The target is the uncharacterized protein aq_532 from Aquifex aeolicus.

Target sequence: SDYLLRAESLFSQLKDANAKEETPYLYGKVKGYYEAIKLYAVEYKEDRIKTLFTLMSKNTKKAVRGAYTEREPLTELITFEPRVYFEEYCDGIMDECFYEKHYEKEKFIELVDYFSLKRRVEFLRNHEGKYCAPFDFGMAEALFNAVSLELMQEKPDEKVLIALREKLEPILVMAEEKLRYAMKKELPCYRNRLSEHIGYWKP

Starting antibody Fv, numbered sequentially along each chain: VH: QVTLKESGPTLVKPTQTLTLTCTFSGFSLSTFGMGVAWIRQPPGKALEWLAHIYWDDEKDYYPALKNRLTITKDTSKNQVVLTMTNMDPVDTATYYCARIEGYYDSEGPFDYWGQGTLVTVSS VL: EIVLTQSPDFQSVTPKEKVTITCRASQSIGTYIHWYQQKPDQYPKLLIKYASESISGVPSRFSGSGSGTDFTLTINSLEAEDAATYYCQQSYDWPYTFGQGTKVEIK

Co-folded model of the target and the binder:
């Protein structure tokens, strides 16, 4: 409610800065956080909304400032790093043990196919997704961050995870298709960045 | 309970570099959304925000002073450091560090303040 | 840079009377305004956040209102300990800026 009104105010700032055209990656990221906030508002999960609004606000600020300076940096990628543990299974008579590798929150990880999502988002992030599919990549990154944050909760909500995944998948596919097309046609967004790789990892 | 305290020199000569340390307790910069800002107040004048740093190492600086300021943090020591180069008598002010409320990163208020330290710049 | 203009610069007010301080922003800032109290030789203390949200430990006589460009801090019944300088501060956009201050004295 209050956060939804505040979120709409942030979009006013983006509109005033012409962010959709000037900073399309950050615009997409802000949009992705907004979509996640709306989903949580329907579910009355205000603590999640507060966290997502903080991220939305931070990225809005970057978009507005980036439009002034014509710069659009990559922003946060939030990854859930599950603890790994081993379940020991021993034959006491033979003194022979077997170990099964497990992840914390394994069923939720499997529910959204988290490791696949992580690899796909990281691939776009590392291979010119910001330049070749800025809006879709930004939006996908924000929705992926929302998935990660939900998995980090003590008790992840399956309904929310499914809803986030359903919003994320078509956007992620679109970003991947745009990048694949740019690679195949050797568009400037992709081709020029390969030749300039040396300065890629600057703060 | 949240506390912040500024430390550093109280007298600086023109052109010298000022280094101020904010030491805090009752919260951590490892906590999502938390930030620390530096604000100064020249004698008898209004408050002026200088810089801030967040849990994820995101930083912002007052534009006119950007090339004179550096803000860093040491999360394990609960410290934030402000460095300001080429000090001038007009920089004489009380310098405060303050916590930024964690729900609204750069958009939050300064909810807890240190006592402030007066820095005088004169020959 | 967003300029915040407070009015009045100074008030001398009889105890138990109502105090009204205004803050006008040079552009719309939604509700991203915060109010602080600063007594002589002390650090500022947060009174109201986001135009109207209360702060734990702050007396209920302090309230805030407004949105857009015009904001008001109200002290319903002035107490002796309320003599101080009051500042508004915006967090809508950097650089974050403060109003020039309003000094309130007991008549």
């Amino acid at each position: 409610s209050d956060y939804l009104l505040r979120a709409e105010s942030l979009f006013s700032q983006l509109k005033d800065a012409n962010a959709k055209e000037e900073t399309p990656y950050l615009y997409g990221k802000v949009k992705g956080y907004y979509e996640a906030i709306k989903l949580y508002a329907v579910e009355y999960k205000e603590d999640r909304i507060k966290t997502l609004f903080t991220l939305m606000s931070k990225n809005t600020k970057k978009a507005v400032r980036g439009a002034y300076t014509e710069r659009e940096p990559l922003t946060e990628l939030i990854t859930f790093e599950p603890r790994v543990y081993f379940e020991e299974y021993c034959d006491g008579i033979m003194d022979e043990c077997f170990y099964e590798k497990h992840y914390e929150k394994e069923k939720f990880i499997e529910l959204v196919d988290y490791f696949s999502l992580k690899r796909r988002v990281e691939f776009l992030r590392n291979h010119e997704g910001k330049y070749c599919a800025p809006f879709d990549f930004g939006m996908a990154e924000a929705l992926f961050n929302a998935v990660s944050l939900e998995l980090m909760q003590e008790k992840p909500d399956e309904k929310v995870l499914i809803a986030l995944r359903e919003k994320l998948e078509p956007i992620l596919v679109m970003a991947e298709e745009k990048l694949r097309y740019a690679m195949k046609k050797e568009l400037p967004c992709y081709r020029n960045r390969l030749s300039e790789h040396i300065g890629y990892w600057k703060p | 309970q949240v506390t912040l305290k500024e430390s550093g020199p109280t007298l600086v000569k023109p052109t010298q570099t000022l280094t101020l340390t904010c030491t805090f307790s009752g919260f951590s910069l490892s906590t999502f959304g938390m930030g620390v800002a530096w604000i100064r107040q020249p004698p008898g004048k209004a408050l002026e925000w200088l810089a801030h740093i967040y849990w994820d190492d995101e930083k912002d600086y007052y534009p006119a002073l950007k090339n004179r300021l550096t803000i860093t943090k040491d999360t394990s020591k609960n410290q934030v450091v402000l460095t300001m180069t080429n000090m001038d008598p007009v920089d004489t002010a009380t310098y405060y560090c303050a916590r930024i409320e964690g729900y609204y990163d750069s958009e939050g208020p300064f909810d807890y303040w240190g006592q402030g330290t007066l820095v005088t710049v004169s020959s | 840079e967003i300029v915040l203009t407070q009015s009045p610069d100074f008030q001398s007010v009889t105890p138990k009377e109502k105090v009204t301080i205004t803050c006008r922003a040079s552009q719309s800032i939604g509700t991203y305004i915060h109010w602080y109290q600063q007594k002589p030789d002390q650090y500022p203390k947060l009174l109201i956040k986001y135009a109207s949200e209360s702060i734990s430990g702050v007396p209920s006589r302090f309230s805030g209102s407004g949105s857009g460009t015009d904001f008001t801090l109200t002290i319903n019944s002035l107490e002796a300990e309320d003599a101080a300088t009051y500042y508004c501060q915006q967090s809508y956009d950097w650089p974050y800026t403060f109003g020039q201050g309003t000094k309130v004295e007991i008549k």

All structures and binding changes here are computational predictions, unconfirmed by measurement.

## Round 1: Three charged residues

Problem: What happens if we change heavy lysine 59 to glutamate, heavy glutamate 107 to tyrosine and light aspartate 93 to serine?

Solution: Predicted binding stays equally poor. Neither the starting antibody nor this variant can be placed reliably on the target, so there are no contacts to compare. The starting design remains the current lead.

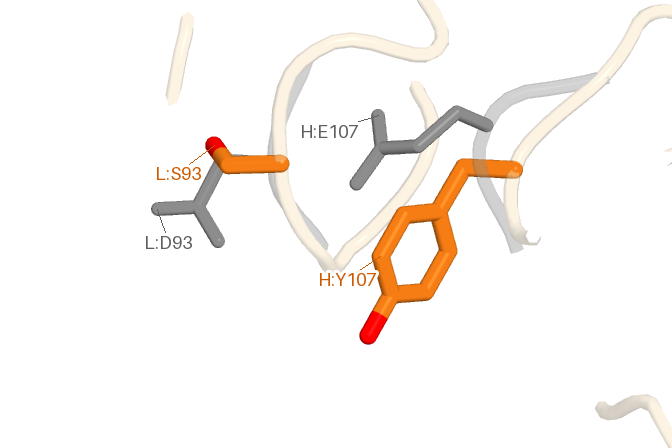
Heavy glutamate 107 to tyrosine and light aspartate 93 to serine, with the old binder overlaid on the new pose, old side chains gray, new ones orange and no target residue (otherwise blue) near enough to draw. Only one of the repeated predictions is pictured each time, with dashes for its possible hydrogen bonds; a bond that most other predictions lack is treated as absent in the text.

## Round 2: An acid and two aromatics

Problem: How does the antibody respond to heavy aspartate 60 to glutamate, heavy tyrosine 104 to aspartate and light tryptophan 94 to tyrosine?

Solution: It is predicted to bind just as poorly. With no dependable binding mode, we learn little about these side chains, and the mutations are dropped.

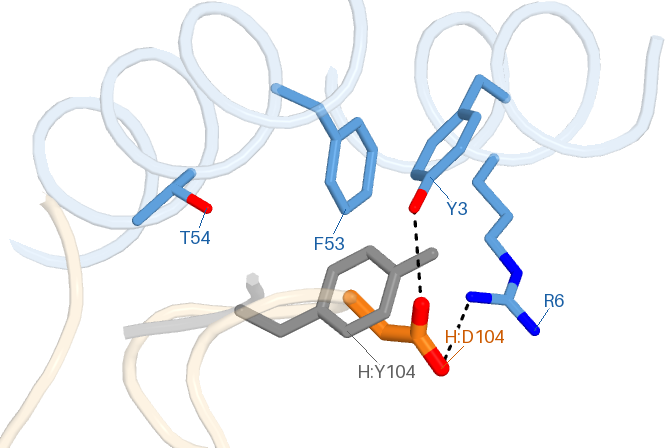
Heavy tyrosine 104 to aspartate, with target Tyr3, Arg6, Phe53 and Thr54.

## Round 3: Redistributing charge

Problem: What follows from heavy glutamate 58 to aspartate, heavy lysine 59 to glutamate, heavy glutamate 107 to serine and light aspartate 93 to serine?

Solution: Predicted affinity increases greatly, and this becomes the current lead. In the now well-defined complex, heavy Asp58 forms salt bridges with target Lys58 and Arg65 and rests against target Lys58 and Lys62. Heavy Glu59 only grazes target Arg65, heavy Ser107 brushes target Lys61, and light Ser93 makes no lasting contact.

An acid suits this basic patch. Glu59 and Ser93 did not suffice in round 1, which points toward heavy positions 58 and 107 without separating them.

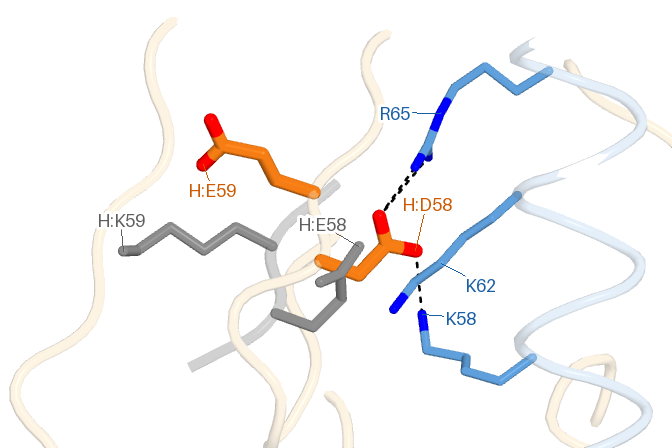
Heavy glutamate 58 to aspartate and lysine 59 to glutamate, with target Lys58, Lys62 and Arg65.

## Round 4: Framework and loop

Problem: Where do heavy lysine 66 to glutamate, in the framework, and heavy serine 107 to glutamine, in CDR-H3, take us?

Solution: The pair is predicted to impair binding severely and is discarded. Heavy Gln107 hydrogen-bonds to target Gln13, while heavy position 66 has no steady contact before or after. Nearby, target Lys61 gains partners, but heavy Asp58 loses its bridge to target Arg65 and heavy Trp55 leaves target Thr54. That rearrangement may be the cost, though neither mutation is isolated.

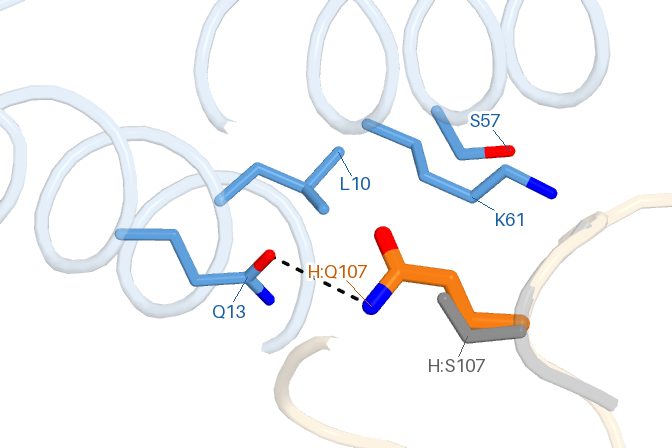
Heavy serine 107 to glutamine, with target Leu10, Gln13, Ser57 and Lys61.

## Round 5: CDR-H2 and CDR-L3

Problem: What do you expect from heavy histidine 52 to aspartate with light serine 93 to tyrosine?

Solution: The variant is predicted to bind far more weakly, so the current lead stands. Heavy His52 only skimmed target Lys61 and light Ser93 had no regular partner, yet replacing them leaves no reliable complex. Those sparse contacts do not explain the loss.

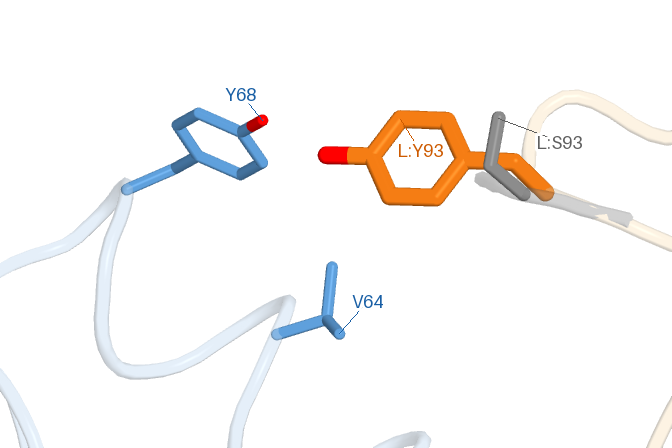
Light serine 93 to tyrosine, with target Val64 and Tyr68.

## Round 6: Two light chain loops

Problem: And if light serine 93 to tyrosine comes with light threonine 31 to asparagine instead?

Solution: Predicted affinity is about unchanged, and neither mutation is kept. Light Tyr93 lies against target Gln13, Val64 and Tyr68, hydrogen-bonding to the last, while light position 31 stays unengaged. Losses may offset this gain: heavy Asp56 gives up its bridge to target Lys58, and heavy Tyr103 its hydrogen bond to target Thr51. Since tyrosine can fit, suspicion for round 5 falls on heavy Asp52.

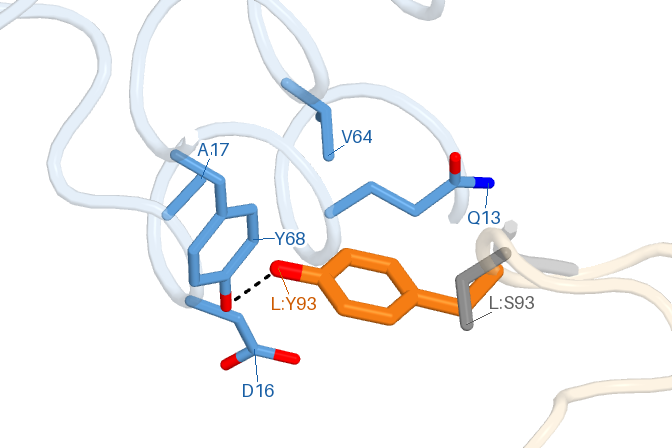
Light serine 93 to tyrosine, with target Gln13, Asp16, Ala17, Val64 and Tyr68.

## Round 7: Two serines

Problem: How does heavy serine 106 to alanine fare alongside light serine 93 to tyrosine?

Solution: The combination is predicted to improve binding and becomes the current lead. Heavy Ala106 loses the hydroxyl's hydrogen bonds to target Ser57 and Lys58, but keeps its backbone bond to Ser57 and nestles against both. Light Tyr93 reaches target Val64, and light Trp94 now meets target Tyr68. Added nonpolar contact plausibly outweighs the lost bonds, although the mutations share the credit.

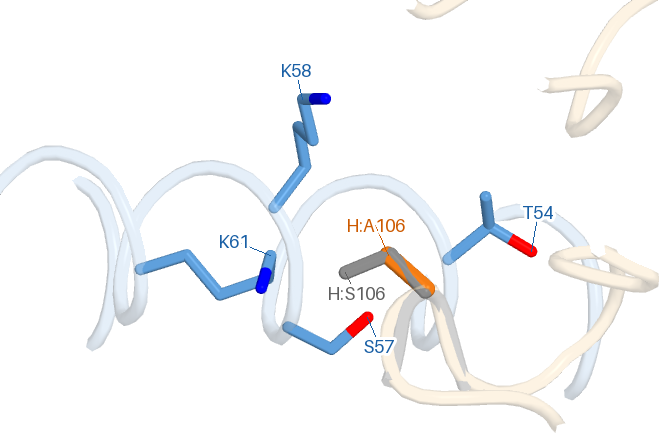
Heavy serine 106 to alanine, with target Thr54, Ser57, Lys58 and Lys61.

## Round 8: Across the light chain

Problem: What comes of light serine 28 to arginine, light isoleucine 55 to threonine and light tyrosine 96 to tryptophan?

Solution: The set is predicted to be tolerated, with no clear gain, and is left behind. Light positions 28 and 55 have no stable target contact either way. Light Tyr96 hydrogen-bonded to target Lys61, whereas tryptophan hardly reaches it. New packing of light Tyr92 on target Ser9 and light Trp94 on target Val64 may compensate.

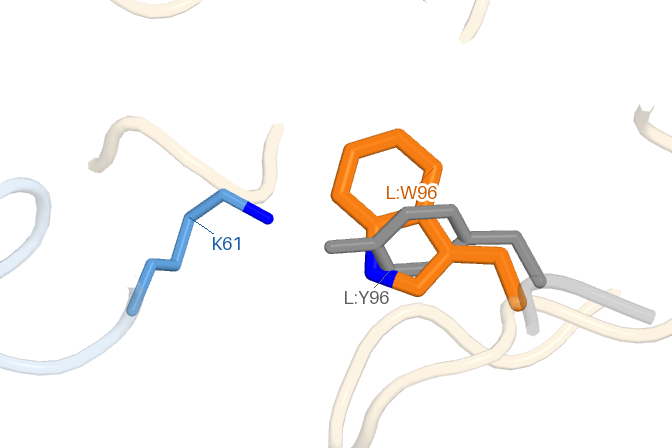
Light tyrosine 96 to tryptophan, with target Lys61.

## Round 9: Two polar substitutions

Problem: What if heavy serine 107 to glutamine is paired with light isoleucine 55 to threonine?

Solution: Predicted binding holds level, and the current lead stays. The longer heavy Gln107 hydrogen-bonds to target Gln13 and the backbone of target Ser57, while light Thr55 remains unengaged. Heavy Tyr54 and Trp55 lose some packing against target lysines, perhaps cancelling the benefit. Glutamine can therefore be accommodated, making heavy Glu66 the likelier liability in round 4.

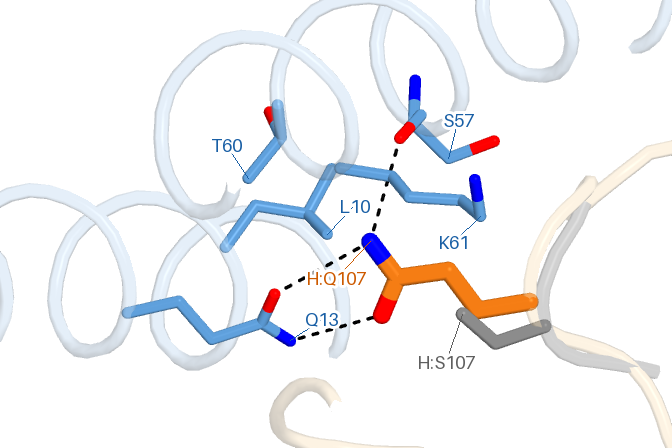
Heavy serine 107 to glutamine, with target Leu10, Gln13, Ser57, Thr60 and Lys61.

## Round 10: An aspartate and two serines

Problem: What is the effect of heavy histidine 52 to aspartate, heavy alanine 106 to serine and light tyrosine 93 to serine?

Solution: Predicted affinity decreases sharply, and the variant is rejected. Heavy Ser106 recovers its hydrogen bonds, but light Ser93 loses target Val64, and heavy Tyr54 stops packing against target Lys58 and Lys61. Heavy Asp52, like the histidine, merely grazes Lys61. Undoing round 7 probably explains part of the drop, and an acid without a salt bridge may add to it.

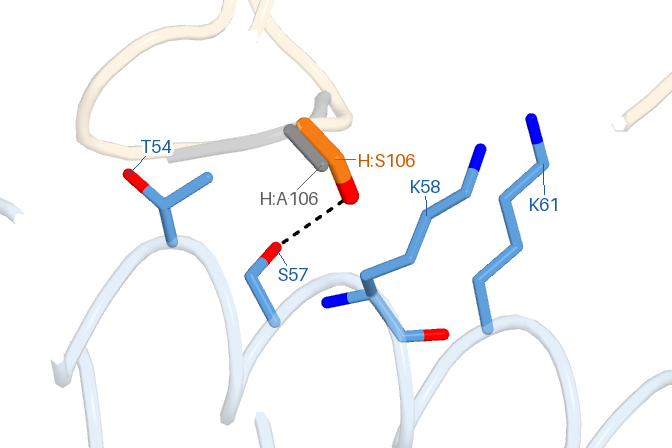
Heavy alanine 106 to serine, with target Thr54, Ser57, Lys58 and Lys61.

## Round 11: A glutamate and two hydroxyls

Problem: How about heavy lysine 66 to glutamate, heavy alanine 106 to serine and light tyrosine 93 to threonine?

Solution: Together they are predicted to be very damaging, and none is retained. Light Thr93 scarcely reaches target Val64, and heavy Tyr54 loses its packing against target Lys61, although heavy Ser106 regains a hydrogen bond to target Ser57. Heavy Glu66 again accompanies a large loss without engaging the target, so contacts leave its role unexplained.

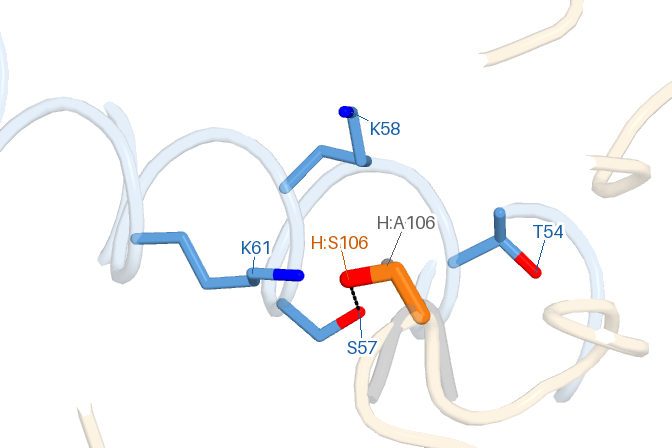
Heavy alanine 106 to serine, beside target Thr54, Ser57, Lys58 and Lys61.

## Round 12: Four loops at once

Problem: Take heavy histidine 52 to aspartate, glycine 102 to alanine and serine 107 to glutamine, plus light isoleucine 55 to threonine and tyrosine 96 to tryptophan. What results?

Solution: This design is predicted to bind more tightly and becomes the current lead. Target Lys61 is now surrounded: heavy Asp52 and Asp60 form salt bridges with it, heavy Tyr54 adds a hydrogen bond, and light Trp96 lies against it. Heavy Gln107 bonds to target Gln13. Heavy Ala102, like the glycine, just brushes target Thr54, light Thr55 stays unengaged, and heavy Tyr103 loses hydrogen bonds to target Asp47 and Thr51.

Acids suit a lysine's charged tip, and rings suit its hydrocarbon stem. Asp52 may need these neighbours to form its bridge, which would fit rounds 5 and 10, but no single mutation can claim the gain.

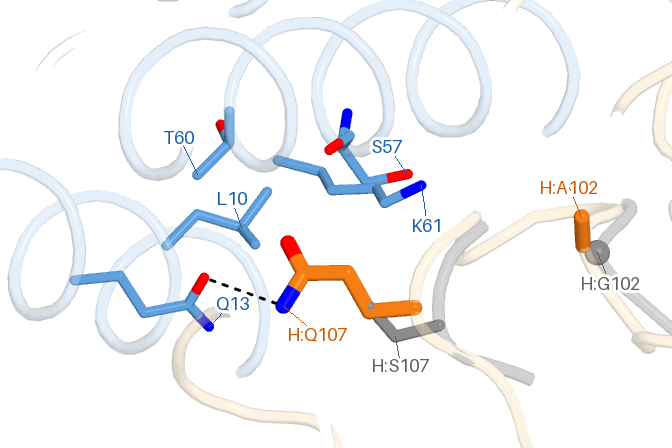
Heavy serine 107 to glutamine and glycine 102 to alanine, with target Leu10, Gln13, Ser57, Thr60 and Lys61.

## Round 13: From ring to acid

Problem: What does light tryptophan 94 to aspartate do alone?

Solution: Predicted affinity hardly moves, and tryptophan stays. Its ring covered target Arg65, Tyr68 and Thr69, whereas aspartate bridges to target Lys61. Heavy Asp52 and Tyr54 lose their bonds to that lysine, so the new acid seems to replace existing partners.

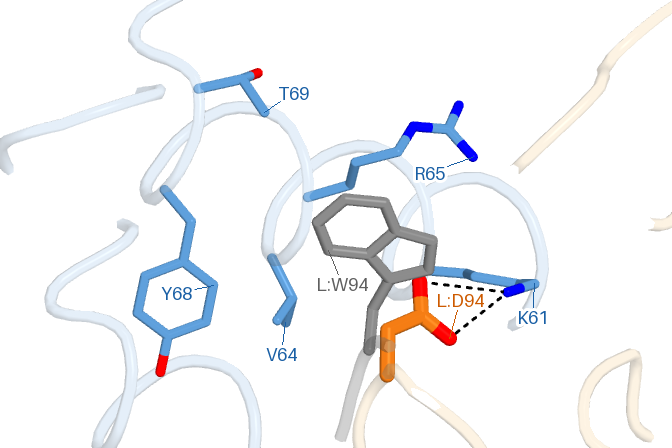
Light tryptophan 94 to aspartate, with target Lys61, Val64, Arg65, Tyr68 and Thr69.

## Round 14: Branched side chains and an amide

Problem: What would you predict for heavy methionine 34 to valine, light threonine 31 to asparagine and light tryptophan 94 to leucine?

Solution: The variant is predicted to bind about as well, leaving the current lead in place. Light Leu94 keeps only the contact with target Arg65, light Asn31 grazes target Ser9, and heavy position 34 remains unengaged. Heavy Asp52 loses its bridge, but light Tyr93 gains contacts with target Gln13, possibly balancing the losses.

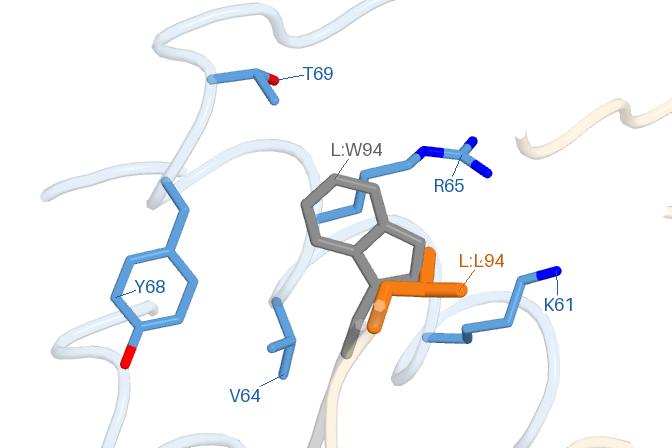
Light tryptophan 94 to leucine, with target Lys61, Val64, Arg65, Tyr68 and Thr69.

## Round 15: A charge in CDR-L2

Problem: How does light glutamate 53 to serine affect binding?

Solution: The mutation is predicted to be tolerated, without advantage, and is not adopted. Light Glu53 formed a salt bridge with target Arg6, while serine finds no steady partner. The bridge may be worth little because pairing charges costs them favorable interactions with water.

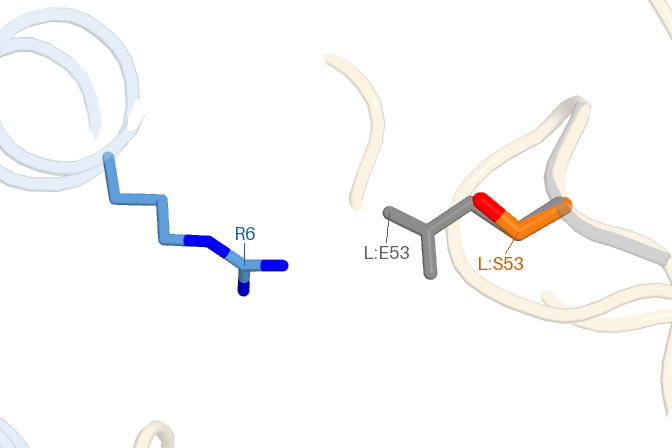
Light glutamate 53 to serine, with target Arg6.

## What the target wants

The best design overall comes from round 12: VH: QVTLKESGPTLVKPTQTLTLTCTFSGFSLSTFGMGVAWIRQPPGKALEWLADIYWDDDEDYYPALKNRLTITKDTSKNQVVLTMTNMDPVDTATYYCARIEAYYDAQGPFDYWGQGTLVTVSS VL: EIVLTQSPDFQSVTPKEKVTITCRASQSIGTYIHWYQQKPDQYPKLLIKYASESTSGVPSRFSGSGSGTDFTLTINSLEAEDAATYYCQQSYYWPWTFGQGTKVEIK

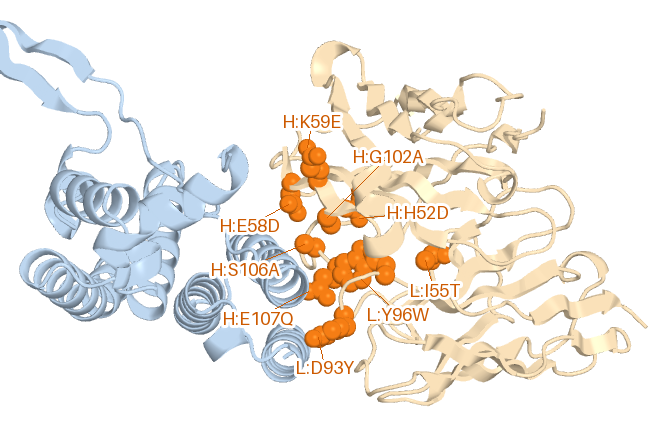
The final complex, with the target pale blue, the binder pale orange and side chains that differ from the start as orange spheres.

The predictions favor an acidic, aromatic CDR-H2 facing the target's helical stretch of Lys58, Lys61, Lys62 and Arg65. Heavy Asp52, Asp56, Asp58 and Asp60 supply salt bridges, while heavy Tyr54, heavy Trp55 and light Trp96 lie along the lysines.

In CDR-H3, the favored design has heavy Tyr104 bonding to the backbone of target Thr54, heavy Asp105 pairing with target Arg6, a small heavy Ala106 against target Ser57, and a polar heavy Gln107 reaching target Gln13. Light Tyr92 also engages that glutamine, and light Tyr93 covers target Val64. Light positions 53 and 94 appear more forgiving.

The predictions argue against heavy Glu66, and against shrinking light Tyr93 while restoring heavy Ser106, although these appear only alongside other mutations. They favor heavy Asp52 only in the company of the other round 12 mutations, so a charge is best judged together with its neighbours.